# A minibinder against the helical face of a Gp6-like connector protein

The target is a Gp6-like head-tail connector protein, or possibly one domain of it. The site is mostly helical, a hydrophobic patch bordered by charged side chains.

Target sequence: MAIAERLTKRFRNVPGVTETDVTDWIAEAETESGLTEGEANDNALLYLAYALGCESIATDAARYFTYKDGEESVDKTAVFANYMKLAEVARLRYSRYKGGGTSYMYAPARYDGR

Starting binder, 89 residues: SEVVVFRGMSLTQALVRFLDLLERGRFTLRVDIRKKEDGTYDVIIRLRSEEGKTYIAPFSNLTPRQLRAVYAFQEHFEERAKKLEAEEQ

Binder helix 1 lies across target Phe80, Ala81, Met84 and their neighbours, while helix 2 meets target Thr59, Thr77 and Phe80. All structures and outcomes here are computed, and none has been tested by experiment. Each step makes one mutation in the parent, the best binder so far.

## Helix 1 and strand 1

The Val16→His variant is predicted to bind far worse and is dropped. Binder Val16 nestles against target Met84, Lys85 and Glu88, whereas histidine leaves the complex without a reliable model. A larger, more polar ring probably fits this spot poorly.

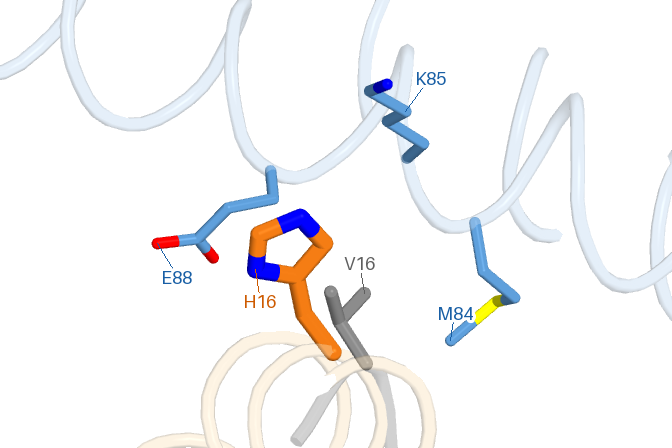
Val16→His beside target Met84, Lys85 and Glu88, with the old side chain gray, the new one orange and target residues blue. The close-ups each come from a single predicted structure, whose polar contacts are dashed; the discussion ignores those that don't recur across predictions.

Under Arg17→Leu, predicted affinity holds steady, and the parent stays. The salt bridge to target Glu88 disappears and the binder shifts, which suggests that this ion pair contributes little.

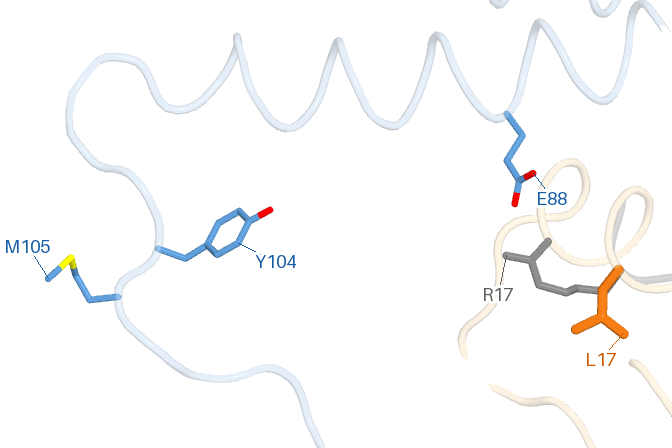
Arg17→Leu with target Glu88, Tyr104 and Met105.

According to the model, Phe6→Tyr likely has no effect on binding, and it is not kept. On strand 1, the phenylalanine only grazes target Ala107 and Pro108, and the tyrosine brushes target Tyr106 just as lightly.

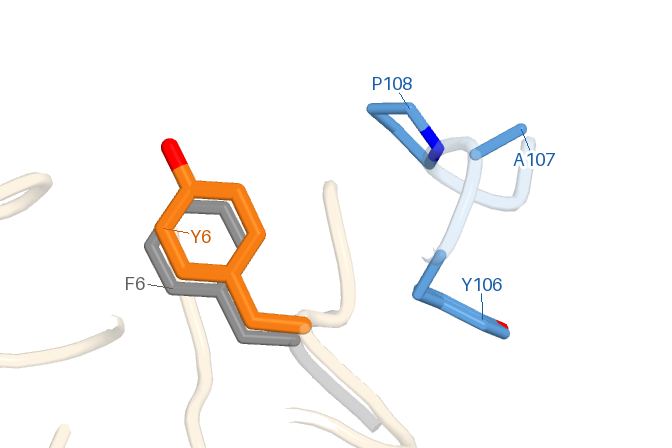
Phe6→Tyr with target Tyr106, Ala107 and Pro108.

## The two helices and the loop before helix 1

For Phe73→Asp, the computed outcome against the parent is a large loss. Phe73, on binder helix 2, rests against target Phe80, and with aspartate no convincing arrangement emerges. The likely cost is trading an aromatic contact for a charge beside a nonpolar ring.

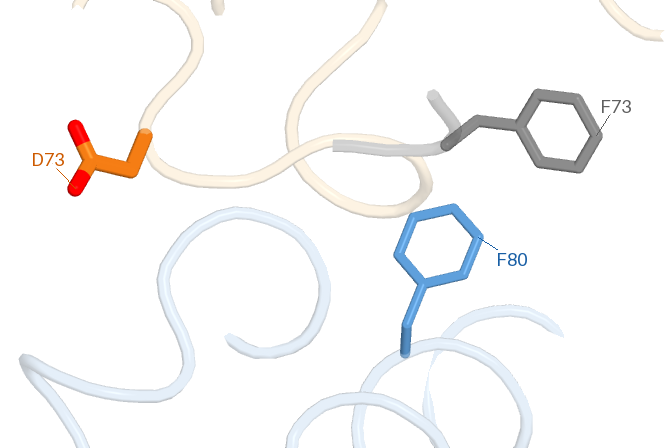
Phe73→Asp laid onto the parent's pose, with target Phe80.

The Arg17→Asn variant brings no predicted gain or loss and is set aside. Like leucine, asparagine gives up the bridge to target Glu88 and finds no lasting partner, so this position seems to accept quite different chemistries.

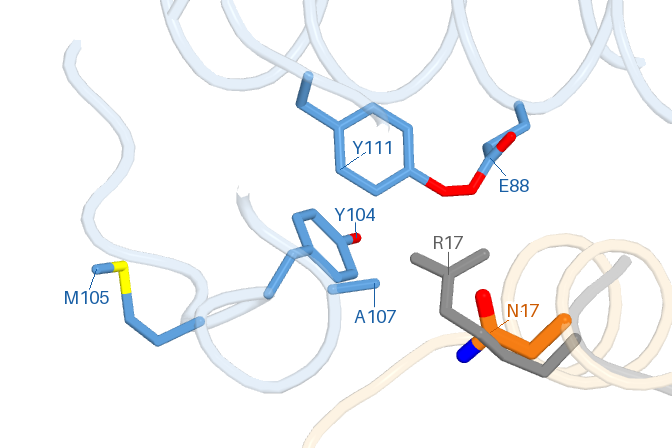
Arg17→Asn with target Glu88, Tyr104, Met105, Ala107 and Tyr111.

With His76→Tyr, modelled affinity goes up, and this variant becomes the parent. Both rings reach from helix 2 to target Thr77 and Phe80, although the pose moves. The partners alone don't explain the gain, but tyrosine's more hydrophobic ring may suit them better.

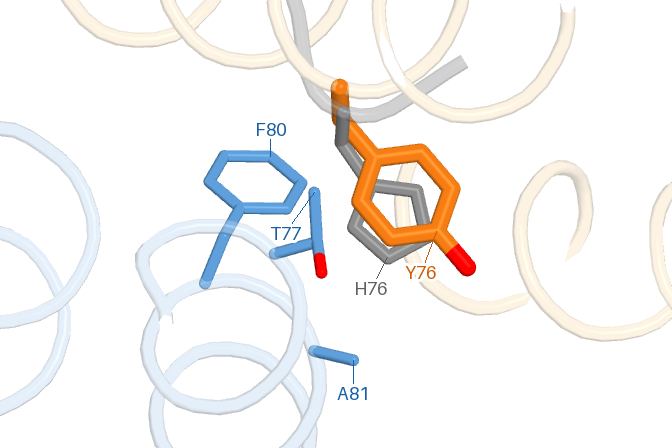
His76→Tyr with target Thr77, Phe80 and Ala81.

The model suggests that Thr12→Arg greatly diminishes binding. In the parent, Thr12 of helix 1 hydrogen-bonds to target Glu55 and is tucked among target Met84, Ala87, Glu88 and Arg91. The arginine variant cannot be placed with confidence, probably because the side chain is too long for that niche.

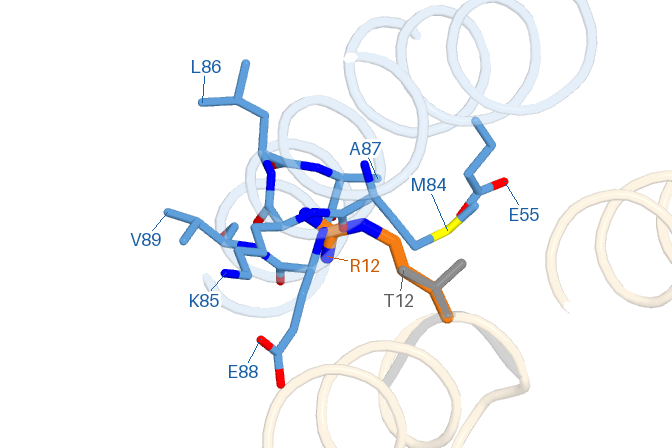
Thr12→Arg laid onto the parent's pose, with target residues including Glu55, Met84, Ala87 and Glu88.

Compared with the parent, Ser10→Asn is a predicted gain, and it is carried forward alongside Tyr76. Either side chain at this loop position only skims target Arg91, so the contacts offer no explanation.

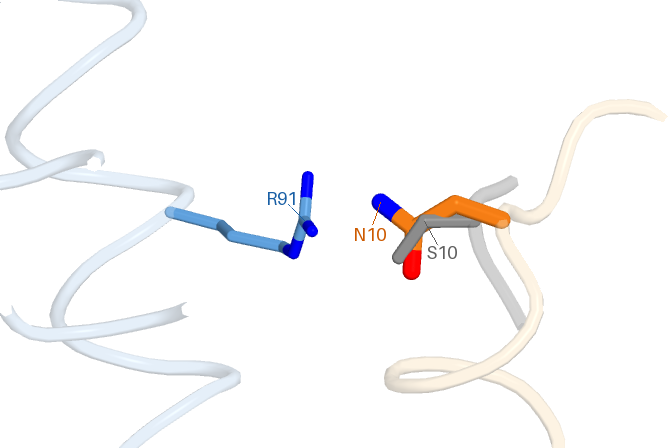
Ser10→Asn with target Arg91.

## Helix 2 and the edges of the interface

The Ala72→Gln variant is expected to bind far worse and is discarded. Binder Ala72 sits against target Thr59 and Phe80, and glutamine keeps both neighbours. Presumably a long, polar side chain is hard to accommodate where a methyl group sufficed.

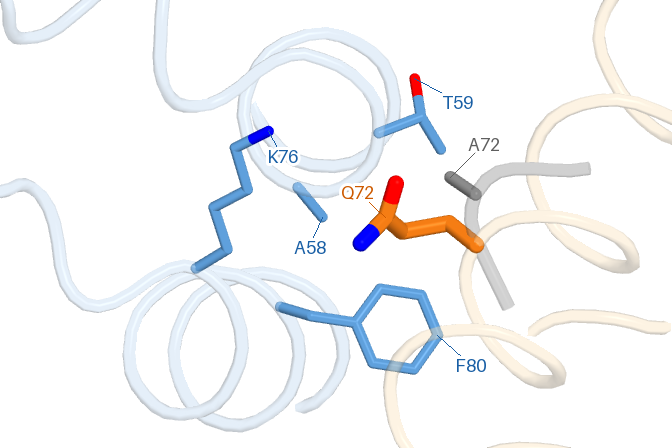
Ala72→Gln with target Ala58, Thr59, Lys76 and Phe80.

Under Arg65→Val, computed affinity is about level, so arginine stays. Binder Arg65 makes a salt bridge with target Glu28 and hydrogen bonds to target Ser56 and the Leu52 backbone, while valine makes no persistent contact. Those polar bonds may do little more than repay the cost of shedding water.

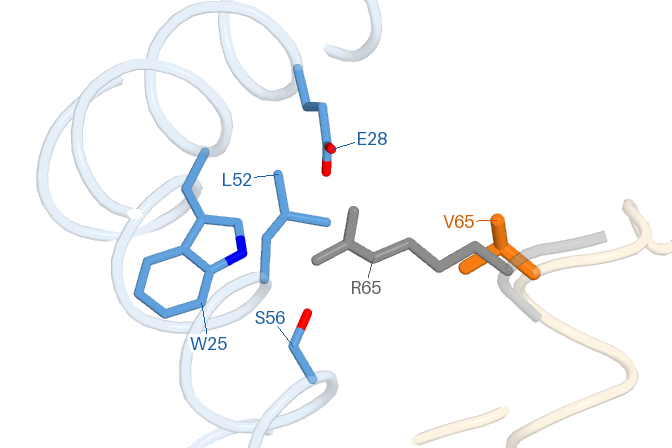
Arg65→Val with target Trp25, Glu28, Leu52 and Ser56.

By the model's account, Ala72→Leu likely weakens binding. Leucine adds target Lys76 to alanine's partners, Thr59 and Phe80, but the binder shifts. Its Tyr76 leaves target Phe80 for Ala81, its Glu75 meets target Thr77, and its Lys83 lets go of target Asp75 and Thr77. Taken with glutamine, this points to limited room at position 72, with nonpolar bulk the less damaging kind.

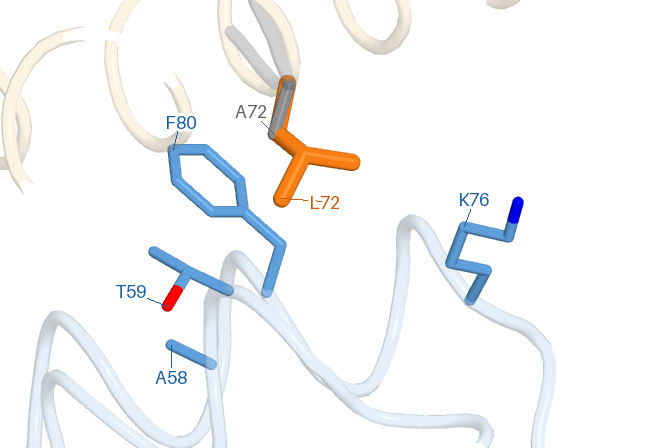
Ala72→Leu, the parent laid onto the new pose, with target Ala58, Thr59, Lys76 and Phe80.

The predicted outcome of Phe6→Tyr, now made in the parent carrying Asn10 and Tyr76, is a wash. Neither ring engages the target consistently from strand 1, and phenylalanine remains.

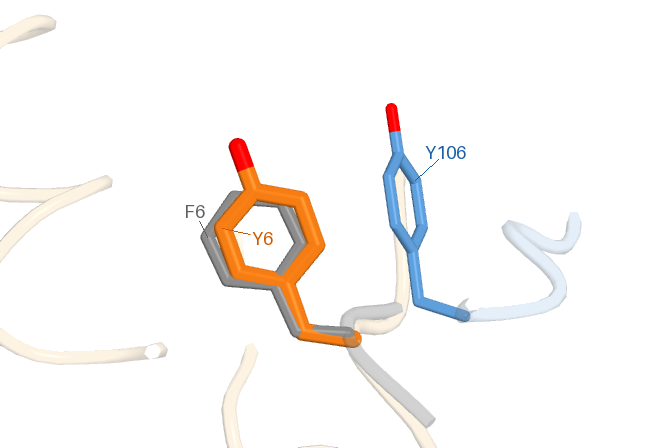
Phe6→Tyr, the parent laid onto the new pose, with target Tyr106.

The Lys83→His variant is modelled to bind about as well as the parent and is not adopted. Binder Lys83 forms a salt bridge with target Asp75 and a hydrogen bond with target Thr77. Histidine sustains neither, so these links also look dispensable.

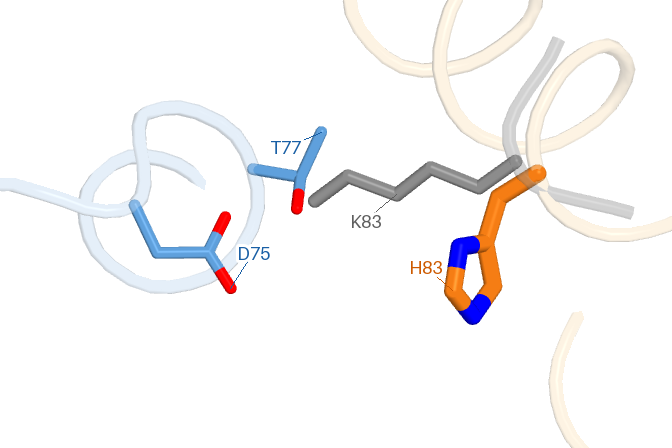
Lys83→His with target Asp75 and Thr77.

With Tyr76→Val, expected affinity holds steady, and tyrosine is retained. Valine still touches target Thr77 and Phe80, although binder Lys83 loses its links to target Asp75 and Thr77. Apparently a small hydrophobic group can serve here in place of a ring.

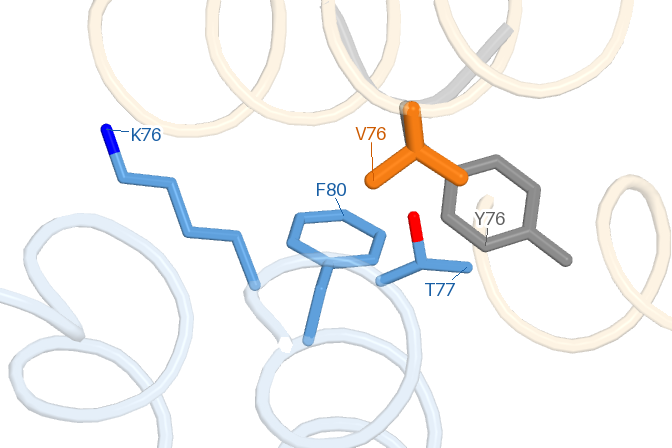
Tyr76→Val, the parent laid onto the new pose, with target Lys76, Thr77 and Phe80.

The model indicates that Tyr76→Gln sharply reduces binding. Glutamine stays against target Thr77 and Phe80 and even hydrogen-bonds to the threonine's side chain and backbone, but the pose changes. Binder Lys83 loses its links too, though that happened without penalty with valine. Polarity is the likelier cause, since tyrosine and valine fare better here than histidine and glutamine.

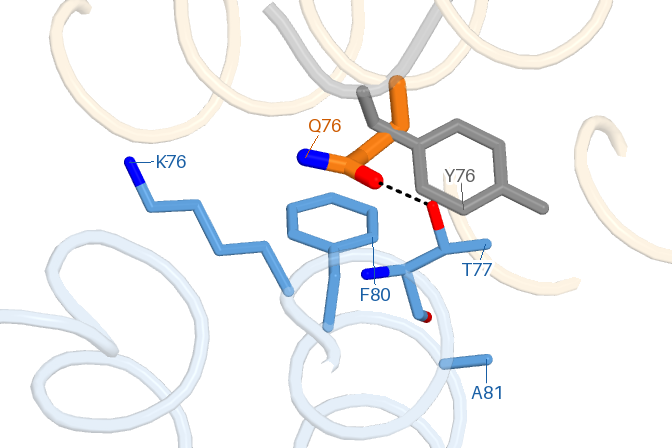
Tyr76→Gln with target Lys76, Thr77, Phe80 and Ala81.

## Around target Met84 and Lys85

Relative to the parent, Leu15→Trp is a large predicted loss. Leu15 of binder helix 1 leans on target Met84, and tryptophan reaches target Phe80 as well. The binder moves, its Glu75 gaining a salt bridge to target Lys76 while its Val16 comes off Met84. The bulky indole may be wedging a close fit apart.

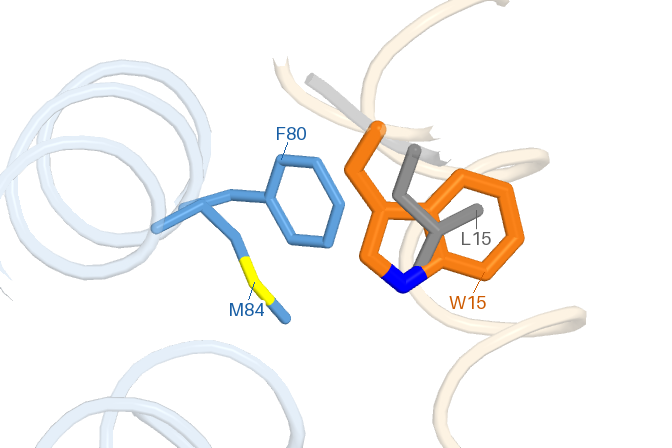
Leu15→Trp with target Phe80 and Met84.

The Leu19→Arg variant is computed to bind far worse and is dropped. Leu19, also on helix 1, covers target Phe80 and Ala81, and arginine yields no trustworthy complex. As at binder position 73, a charge seems unwelcome against this nonpolar surface.

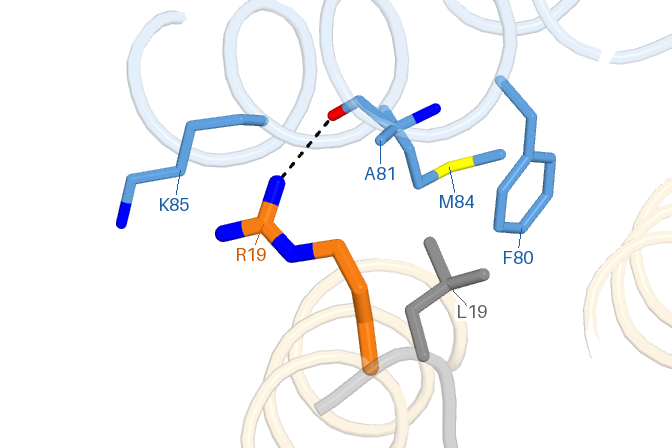
Leu19→Arg with target Phe80, Ala81, Met84 and Lys85.

Under Ala69→Ile, predicted affinity rises, and the mutation joins the parent. From helix 2, alanine hardly reaches target Thr59 and Phe80, whereas isoleucine fits against target Glu55, Thr59 and Met84, plausibly filling a gap. Binder Arg65 also rearranges: it loses its hydrogen bond to target Ser56, lies against Leu52, pairs with Glu55 and comes near the like charge of Arg91.

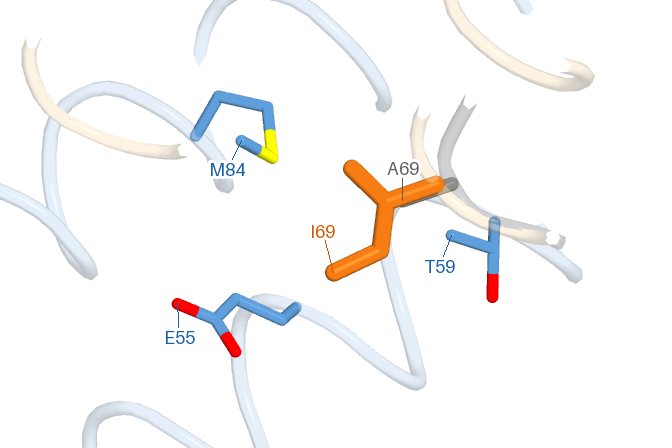
Ala69→Ile with target Glu55, Thr59 and Met84.

In the model, Asp20→Trp likely leaves binding unchanged, so the parent stands. Asp20 of helix 1 formed a salt bridge with target Lys85 in the starting design but now only grazes it. Tryptophan lies against target Tyr111 instead, with no evident benefit.

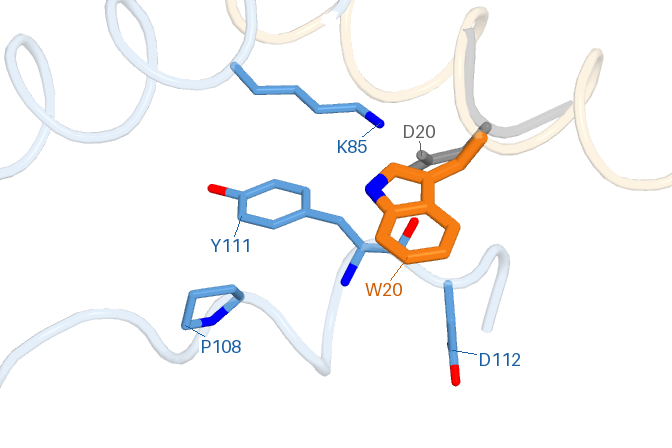
Asp20→Trp with target Lys85, Pro108, Tyr111 and Asp112.

## The interface as a whole

The best design of the series carries Ser10→Asn, Ala69→Ile and His76→Tyr. It is predicted to bind far better than the start, and its interface is modelled with confidence.

Final sequence: SEVVVFRGMNLTQALVRFLDLLERGRFTLRVDIRKKEDGTYDVIIRLRSEEGKTYIAPFSNLTPRQLRIVYAFQEYFEERAKKLEAEEQ

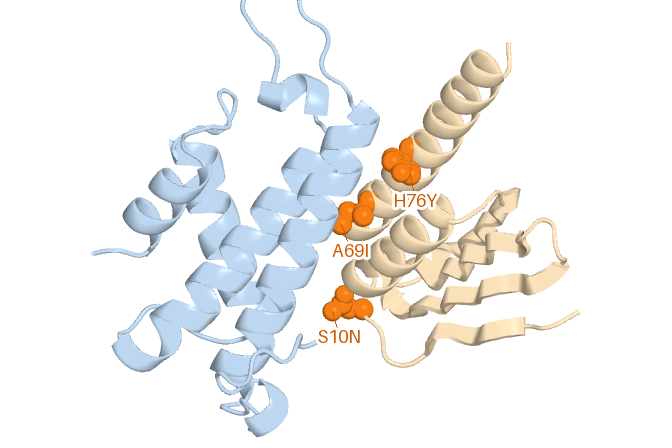
The final complex, with the target pale blue, the binder pale orange and the side chains that differ from the start as orange spheres.

The predictions favor a binder that covers target Phe80 and Met84 with closely fitted nonpolar side chains. Helix 1 supplies Leu15, Val16 and Leu19, together with a compact Thr12 that hydrogen-bonds to target Glu55. Helix 2 does best with isoleucine rather than alanine at 69, a small residue at 72, phenylalanine at 73 and a hydrophobic group such as tyrosine or valine at 76. Asparagine is preferred to serine at loop position 10, for reasons that remain unclear.

Binder positions 6, 17, 20, 65 and 83 tolerate the substitutions tried, even where a salt bridge is lost. What the predictions disfavor is charge or added polarity against the hydrophobic patch, at 16, 19, 72, 73 and 76, and extra bulk where the fit already looks tight, at 12, 15, 16 and 72.